The target is a bacterial HicB-like antitoxin domain protein.

Target sequence: MMNSRHLQYNVIFRPEPEGGFTALVPSLAGCISFGKDLSKAKEMIIDAIQGYLASLQKHGEPIPSDDENFVSSISIPKSLKAHYA

Starting antibody Fv, with heavy chain (HC) and light chain (LC) each numbered sequentially: VH: DVQLQESGPSLVKPSQTLSLTCSVTGDSISRGFWSWIRKFPGNRLEYMGYVDSSGDAWYNPSLKSRISITRDTSKNQYYLDLNSVTTEDTATYYCANQNFDYWGQGTLVTVSA VL: DIVLTQSPATLSVTPGNSVSLSCRASQSVEKYLHWYQQKSHESPRLLIKYASTRASGIPSRFSGSGSGTDFTLSINSVETEDFGMYFCQQLYRRPLTFGGGTKLEIK

Computed backbone of the complex, before any changes:
Amino acid sequence: MMNSRHLQYNVIFRPEPEGGFTALVPSLAGCISFGKDLSKAKEMIIDAIQGYLASLQKHGEPIPSDDENFVSSISIPKSLKAHYA
Amino acid sequence: DVQLQESGPSLVKPSQTLSLTCSVTGDSISRGFWSWIRKFPGNRLEYMGYVDSSGDAWYNPSLKSRISITRDTSKNQYYLDLNSVTTEDTATYYCANQNFDYWGQGTLVTVSA
Amino acid sequence: DIVLTQSPATLSVTPGNSVSLSCRASQSVEKYLHWYQQKSHESPRLLIKYASTRASGIPSRFSGSGSGTDFTLSINSVETEDFGMYFCQQLYRRPLTFGGGTKLEIK
Repeated sequence: MMNSRHLQYNVIFRPEPEGGFTALVPSLAGCISFGKDLSKAKEMIIDAIQGYLASLQKHGEPIPSDDENFVSSISIPKSLKAHYA
Repeated sequence: DVQLQESGPSLVKPSQTLSLTCSVTGDSISRGFWSWIRKFPGNRLEYMGYVDSSGDAWYNPSLKSRISITRDTSKNQYYLDLNSVTTEDTATYYCANQNFDYWGQGTLVTVSA
Repeated sequence: DIVLTQSPATLSVTPGNSVSLSCRASQSVEKYLHWYQQKSHESPRLLIKYASTRASGIPSRFSGSGSGTDFTLSINSVETEDFGMYFCQQLYRRPLTFGGGTKLEIK
């Protein structure tokens, strides 16, 4: 598998109550962006990541990546009395 | 190094439009999002809105349709227009970058008859 | 809007002592919370990002902790240059909001 020209970052897209999305990158402390729809939010977080990494380089800080991480969803049966957020 | 600098009039009359410029050096406003924040007398901070890397803006609903944030990437500047000001818009206005690690020094705008 | 409540409003301390400043959110903001210092009409200075990560160039006597709704900024061995206003800011969702501030002053 080829890869070394690209860094990988896992992104969470969180729907906003009034429409649109917040996009965030857990491996980059505080890196966020926003978009009116999922496509826009994806575009904006790519851009925000690049700015965040440039700041890390400028300050000589280590560049994290998610290259060796996998993310998956696992289903757990709900308890009828539990509140899930 | 990244620097942001607010400029514009320090005195605006009620009902007029408050217009400010943020000049950015050391980084390109073509990337990330670029914010306006204001601080009222009494130390209350309000996030006003931003312009993003594609030139689209987002505005705090508290400002309704009075606010416009635009940019000129060729000058590496972005702008705040706040319409129909009242004395309650008297505040120090700041511009800030996406990560909030760089702010302008702030410019006090007084709205007075 | 997510409301951030800072307490106390004013905190008096003798230089050399340690203090903790509180920021409480009206709903969870996870760790998307920043802390700022602001002196004498200067611009805000980012101290702590993402609840607990010090920003570049910030002295180690500043530290942040918390997640969800309760957050703390700690200043170990306060120095005379530390007096001023401290604000928290949430970045969990728009509109981004700030706390009302804590004034740190000499006792």

Every structure and outcome here is a computed prediction, with no experiment to confirm it.

## Mutant 1: CDR-H1 and CDR-L2

HC G26T + LC Y50H makes for an essentially unchanged predicted binder, so the starting design remains the parent, the best so far. LC His50 sits against target Ala29 and Gly30 as tyrosine did, and adds a hydrogen bond to the Gly30 backbone. HC Thr26 loses a faint contact with target Lys58.

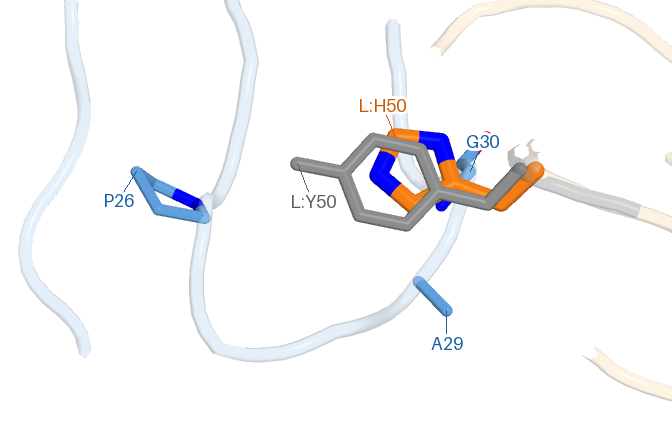
LC Y50H beside target Pro26, Ala29 and Gly30, with the old side chain gray, the new one orange and target residues blue. Dashes in these pictures mark polar contacts in a single prediction; a bond that most other predictions lack is treated as absent in the text.

## Mutant 2: CDR-H3

HC N99W improves predicted binding and joins the parent. Asparagine only grazes target Tyr52 and Ser55, whereas tryptophan's broad ring rests against Cys31, Ala48 and Tyr52. Covering this largely nonpolar patch probably outweighs the hydrogen bonds lost from HC Ser53 to target Asp47 and from HC Gln98 to target Ala48. Elsewhere, LC Arg93 gains a salt bridge to target Glu16.

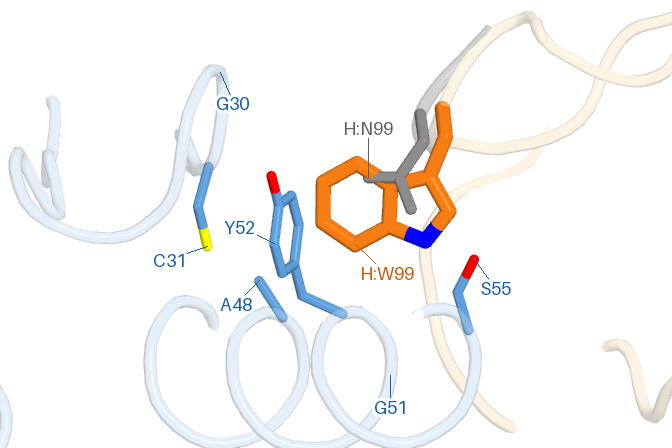
HC N99W with target Cys31, Ala48, Tyr52 and Ser55.

## Mutant 3: CDR-H2 and CDR-L1

The HC D52E + LC Y32S mutant should bind far less avidly than the parent. HC Glu52 preserves the salt bridge to target Lys40, although HC Asp56 loses its own. LC Tyr32 covers target Leu24, Gly30 and Ile32, while the small serine hardly reaches Ile32. That lost packing is a likely cause, but neither swap is tested alone.

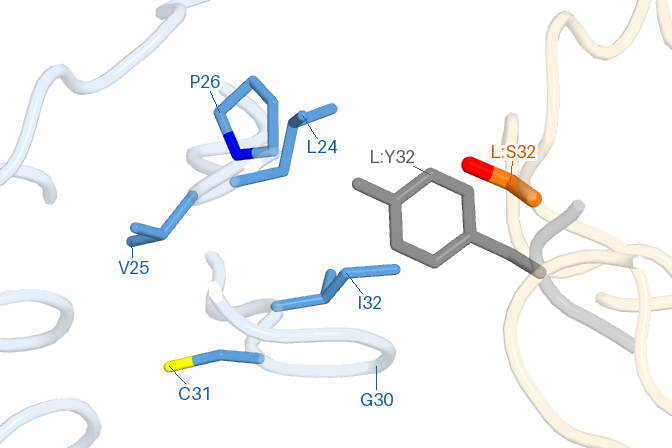
LC Y32S with target Leu24, Gly30 and Ile32.

## Mutant 4: CDR-L1

Predicted binding with LC E30D holds, and the parent stays. The swap shortens an acidic side chain that has no lasting contact with the target at either length.

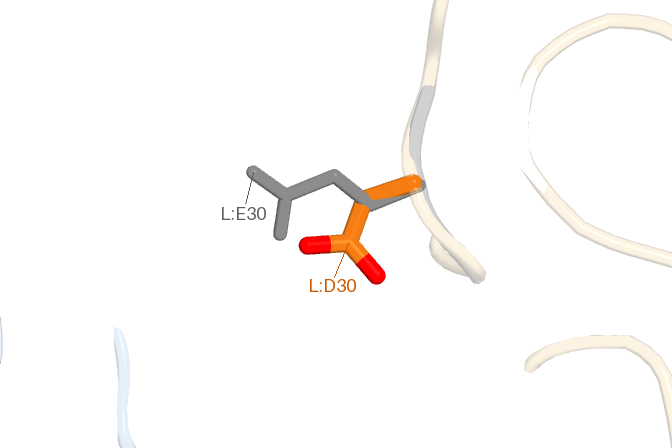
LC E30D, with no target residue near enough to draw.

## Mutant 5: CDR-H1 and CDR-L2

HC F33Q + LC Y50H makes for a better predicted binder, and both swaps carry forward. HC Gln33 trades packing against target Phe34 for a hydrogen bond to Ser33, and HC Tyr50 also loses its packing there. LC His50 again bonds to the backbone of target Gly30. It brought no net gain in mutant 1, but the parent and accompanying swap differed, so the credit stays with the pair.

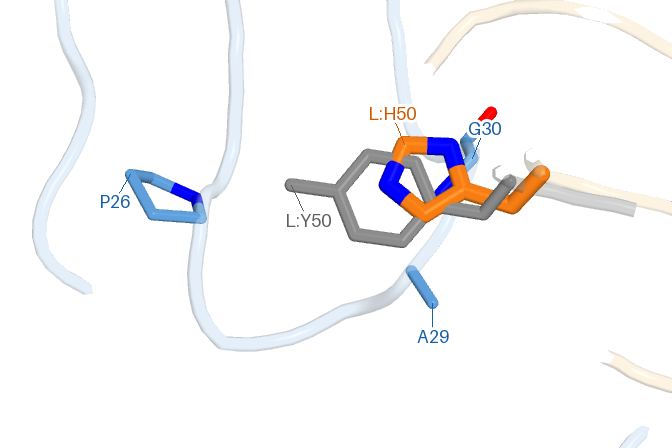
LC Y50H with target Pro26, Ala29 and Gly30.

## Mutant 6: CDR-H3, CDR-L2 and CDR-L3

HC W99F + LC H50Y + LC R94W sharply weakens modelled binding. HC Phe99 still covers the tryptophan's patch, and LC Trp94 meets target Phe34 as arginine did. However, LC Tyr50 gives up the hydrogen bond to target Gly30, LC Tyr32 leaves target Ile32, and LC Tyr92 loses a bond to target Arg14. The light chain seems to fit less well, though no single swap can be blamed.

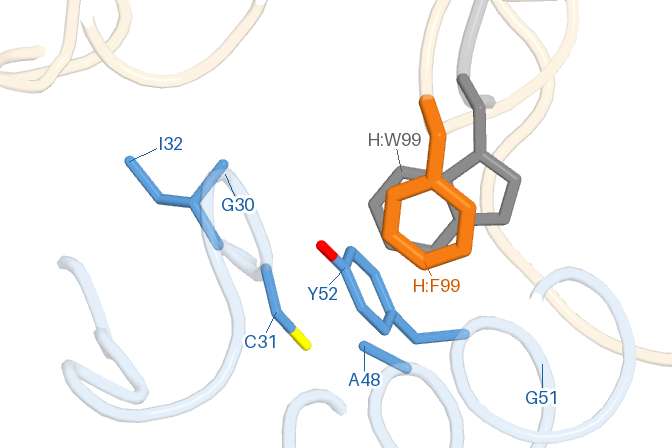
HC W99F with target Cys31, Ala48, Gly51 and Tyr52.

## Mutant 7: CDR-H3

The HC Y102Q mutant should bind much as the parent does, and is not kept. Tyrosine only brushes target Lys58 and His59, and glutamine makes no stable contact, so there seems little to lose.

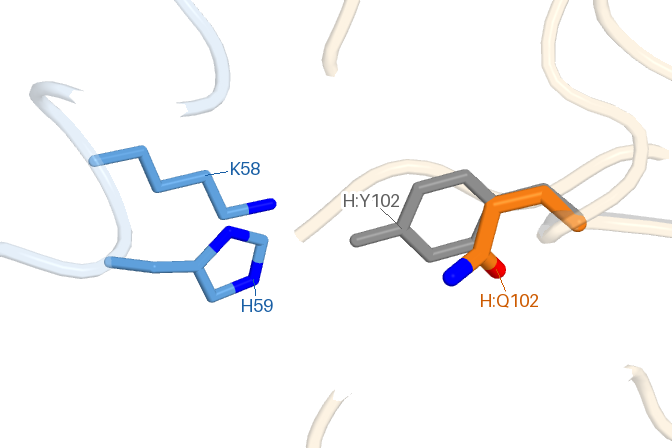
HC Y102Q with target Lys58 and His59.

## Mutant 8: CDR-H2

Computed binding with HC S53P + HC S54G holds, leaving the parent in place. HC Pro53 settles against target Met44 and Asp47, which serine only skims, while HC Gly54 forfeits a hydrogen bond to target Lys40. Gain and loss may cancel.

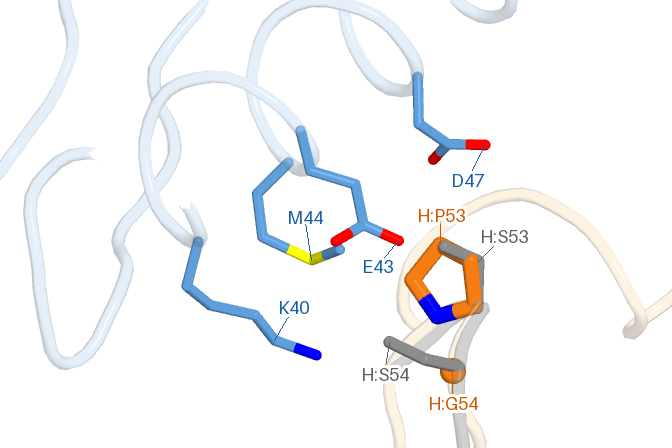
HC S53P + HC S54G with target Lys40, Glu43, Met44 and Asp47.

## Mutant 9: CDR-H3 and CDR-L3

HC W99I + LC L91W + LC R93Y makes for a far worse predicted binder. The swaps remove the ring lying against target Cys31, Ala48 and Tyr52, add bulk near Ile32, and delete the charge paired with Glu16. The complex cannot be modelled reliably, so there are no new contacts to explain the drop.

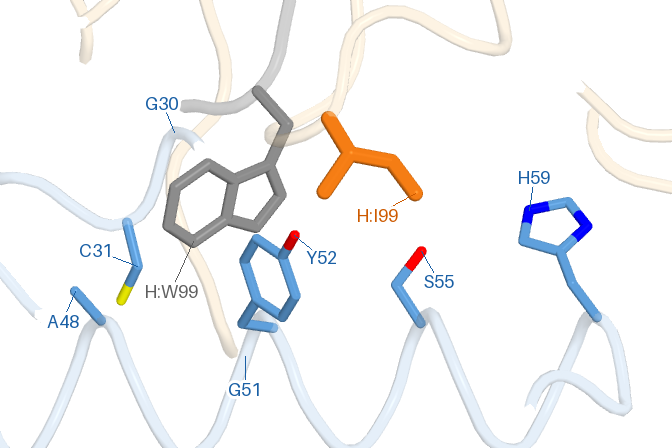
HC W99I with target Cys31, Ala48 and Tyr52.

## Mutant 10: CDR-H3

HC Q98G + HC Y102R weakens predicted binding. Glancing contacts vanish, around target Ile32, Asp47 and Ala48 for the first swap and Lys58 and His59 for the second. HC Gln33 also loses its hydrogen bond to target Ser33. Glycine may loosen the loop, but its effect cannot be separated from the arginine's.

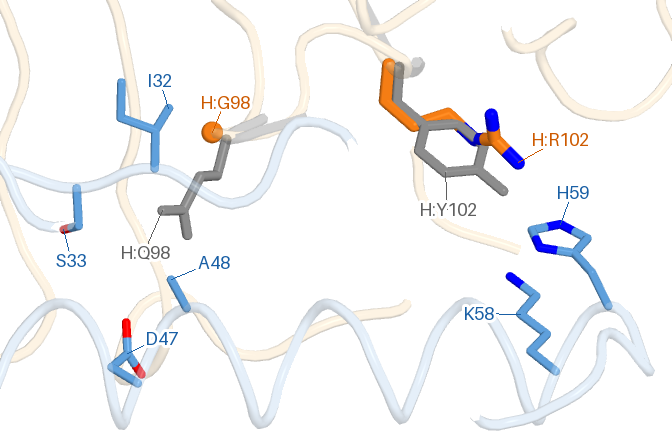
HC Q98G + HC Y102R with target Ile32, Asp47, Ala48, Lys58 and His59.

## Mutant 11: CDR-H2, CDR-H3 and CDR-L3

The HC S54H + HC Q98K + LC L91F mutant should bind more avidly than the parent, and replaces it. HC His54 keeps serine's hydrogen bond to target Lys40, adds another to Glu43, and lies against both and Met44. HC Lys98 reaches further than glutamine, resting on target Ala48 and bonding to the Ile32 backbone and to Ser33, which HC Gln33 releases. LC Phe91 presses on target Gly30 and Ile32, where leucine made little contact.

LC Ser56 slips off target His59, but each new side chain engages more of the target, so any of them may contribute.

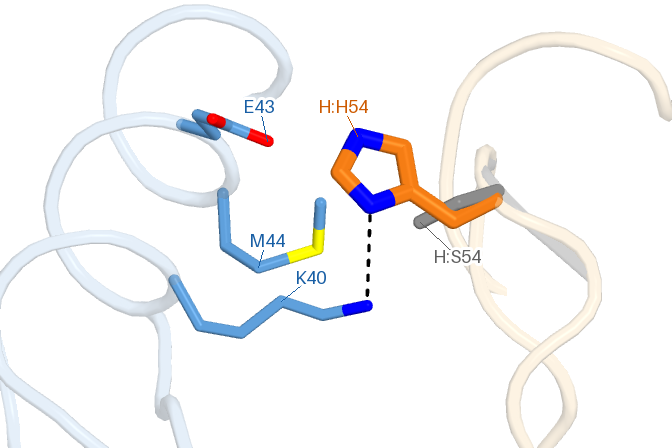
HC S54H with target Lys40, Glu43 and Met44.

## Mutant 12: CDR-H2

Predicted binding with HC D52I worsens. Isoleucine touches target Lys40 and Met44 but cannot replace aspartate's salt bridge to Lys40, and HC His54 loses its hydrogen bond to that lysine along with some packing. A new salt bridge from HC Arg31 to target Asp47 does not compensate, suggesting that charge matters at HC 52.

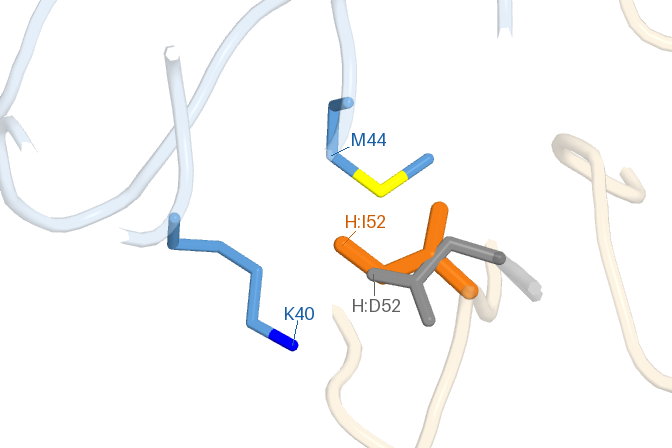
HC D52I with target Lys40 and Met44.

## Mutant 13: CDR-H2, CDR-H3 and CDR-L2

HC H54S + HC W99N + LC H50Y makes for a worse modelled binder. Restoring these starting residues costs, respectively, the hydrogen bond to target Glu43 and nearby packing, the cover over Cys31, Ala48 and Tyr52, and the bond to the Gly30 backbone. This supports the parent's residues as a group.

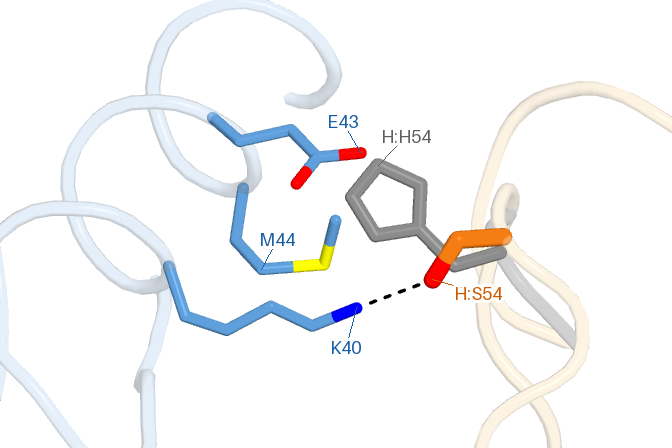
HC H54S with target Lys40, Glu43 and Met44.

## Mutant 14: CDR-L3

LC R94W greatly weakens predicted binding. Both side chains lie against target Phe34, so the local contact does not explain it. Further away, HC His54 loses its hydrogen bonds to target Lys40 and Glu43, hinting that the rigid ring shifts how the antibody sits. This swap may also account for much of mutant 6's drop.

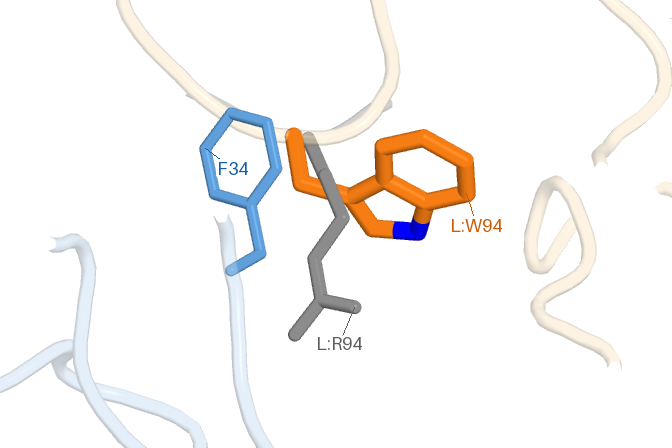
LC R94W with target Phe34.

## Mutant 15: CDR-H2 and CDR-L3

The HC D56E + LC R93G mutant should bind less avidly than the parent. HC Glu56 keeps the salt bridge to target Lys40 and adds another to Lys36, although HC His54 loses its bond to target Lys40. LC Gly93 removes a positive charge close to target Arg14, but also the packing there and the salt bridge to Glu16. The losses apparently dominate.

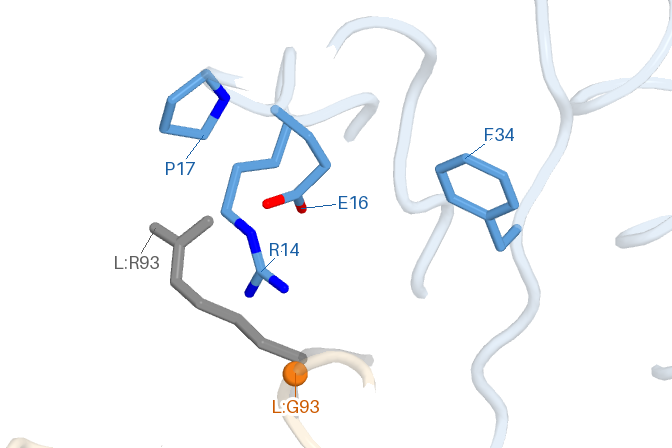
LC R93G with target Arg14, Glu16, Pro17 and Phe34.

## Mutant 16: CDR-L1 and CDR-L3

Expected binding with LC Y32H + LC R94Y worsens severely. A smaller, more polar ring replaces the one covering target Leu24, Gly30 and Ile32, and an aromatic again replaces arginine beside target Phe34. The modelled arrangement is too uncertain to show what either does.

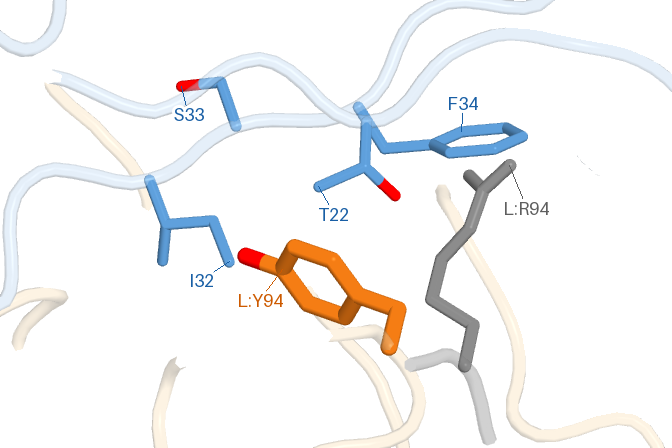
LC R94Y with target Thr22, Ile32, Ser33 and Phe34.

## Mutant 17: CDR-H2 and CDR-L3

HC Y50R + LC F91K makes for a much worse predicted binder. HC Arg50, like tyrosine, only grazes target Phe34. LC Lys91 gives up phenylalanine's packing against target Gly30 and Ile32. A charge probably suits that nonpolar surface poorly, though the arginine may share the blame.

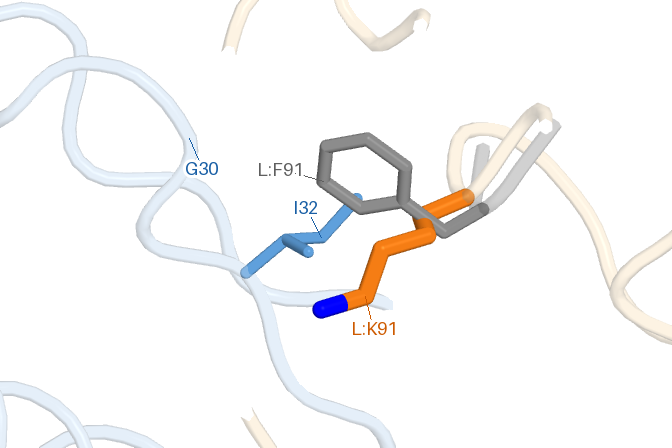
LC F91K with target Gly30 and Ile32.

## The final design

Mutant 11 is the overall best, predicted to bind far better than the start. It carries HC F33Q + S54H + Q98K + N99W and LC Y50H + L91F.

Final sequence: VH: DVQLQESGPSLVKPSQTLSLTCSVTGDSISRGQWSWIRKFPGNRLEYMGYVDSHGDAWYNPSLKSRISITRDTSKNQYYLDLNSVTTEDTATYYCANKWFDYWGQGTLVTVSA VL: DIVLTQSPATLSVTPGNSVSLSCRASQSVEKYLHWYQQKSHESPRLLIKHASTRASGIPSRFSGSGSGTDFTLSINSVETEDFGMYFCQQFYRRPLTFGGGTKLEIK

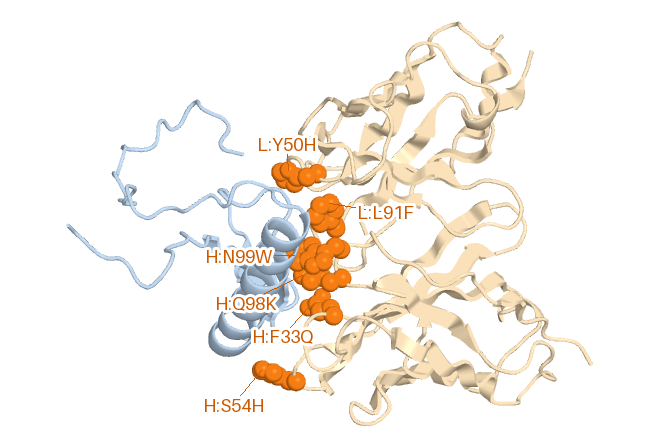
The final complex, with the target pale blue, the binder pale orange and side chains that differ from the start as orange spheres.

The predictions favor aromatic rings over the target's nonpolar surface: HC Trp99 on target Cys31, Ala48 and Tyr52, and LC Tyr32 and LC Phe91 around target Gly30 and Ile32. Of these, only the tryptophan's benefit is shown by a lone swap. Nearby, they favor hydrogen bond donors that reach the target backbone, as LC His50 and HC Lys98 do.

At the charged patches, they favor HC Asp52 and HC Asp56 facing target Lys40, HC His54 spanning target Lys40 and Glu43, and LC Arg93 paired with target Glu16. They argue against a nonpolar residue at HC 52 and against replacing LC Arg94 with a bulky aromatic. With less certainty, since the swaps came in combinations, they also discourage shrinking LC Tyr32, putting glycine at HC 98 or LC 93, and placing a positive charge at LC 91.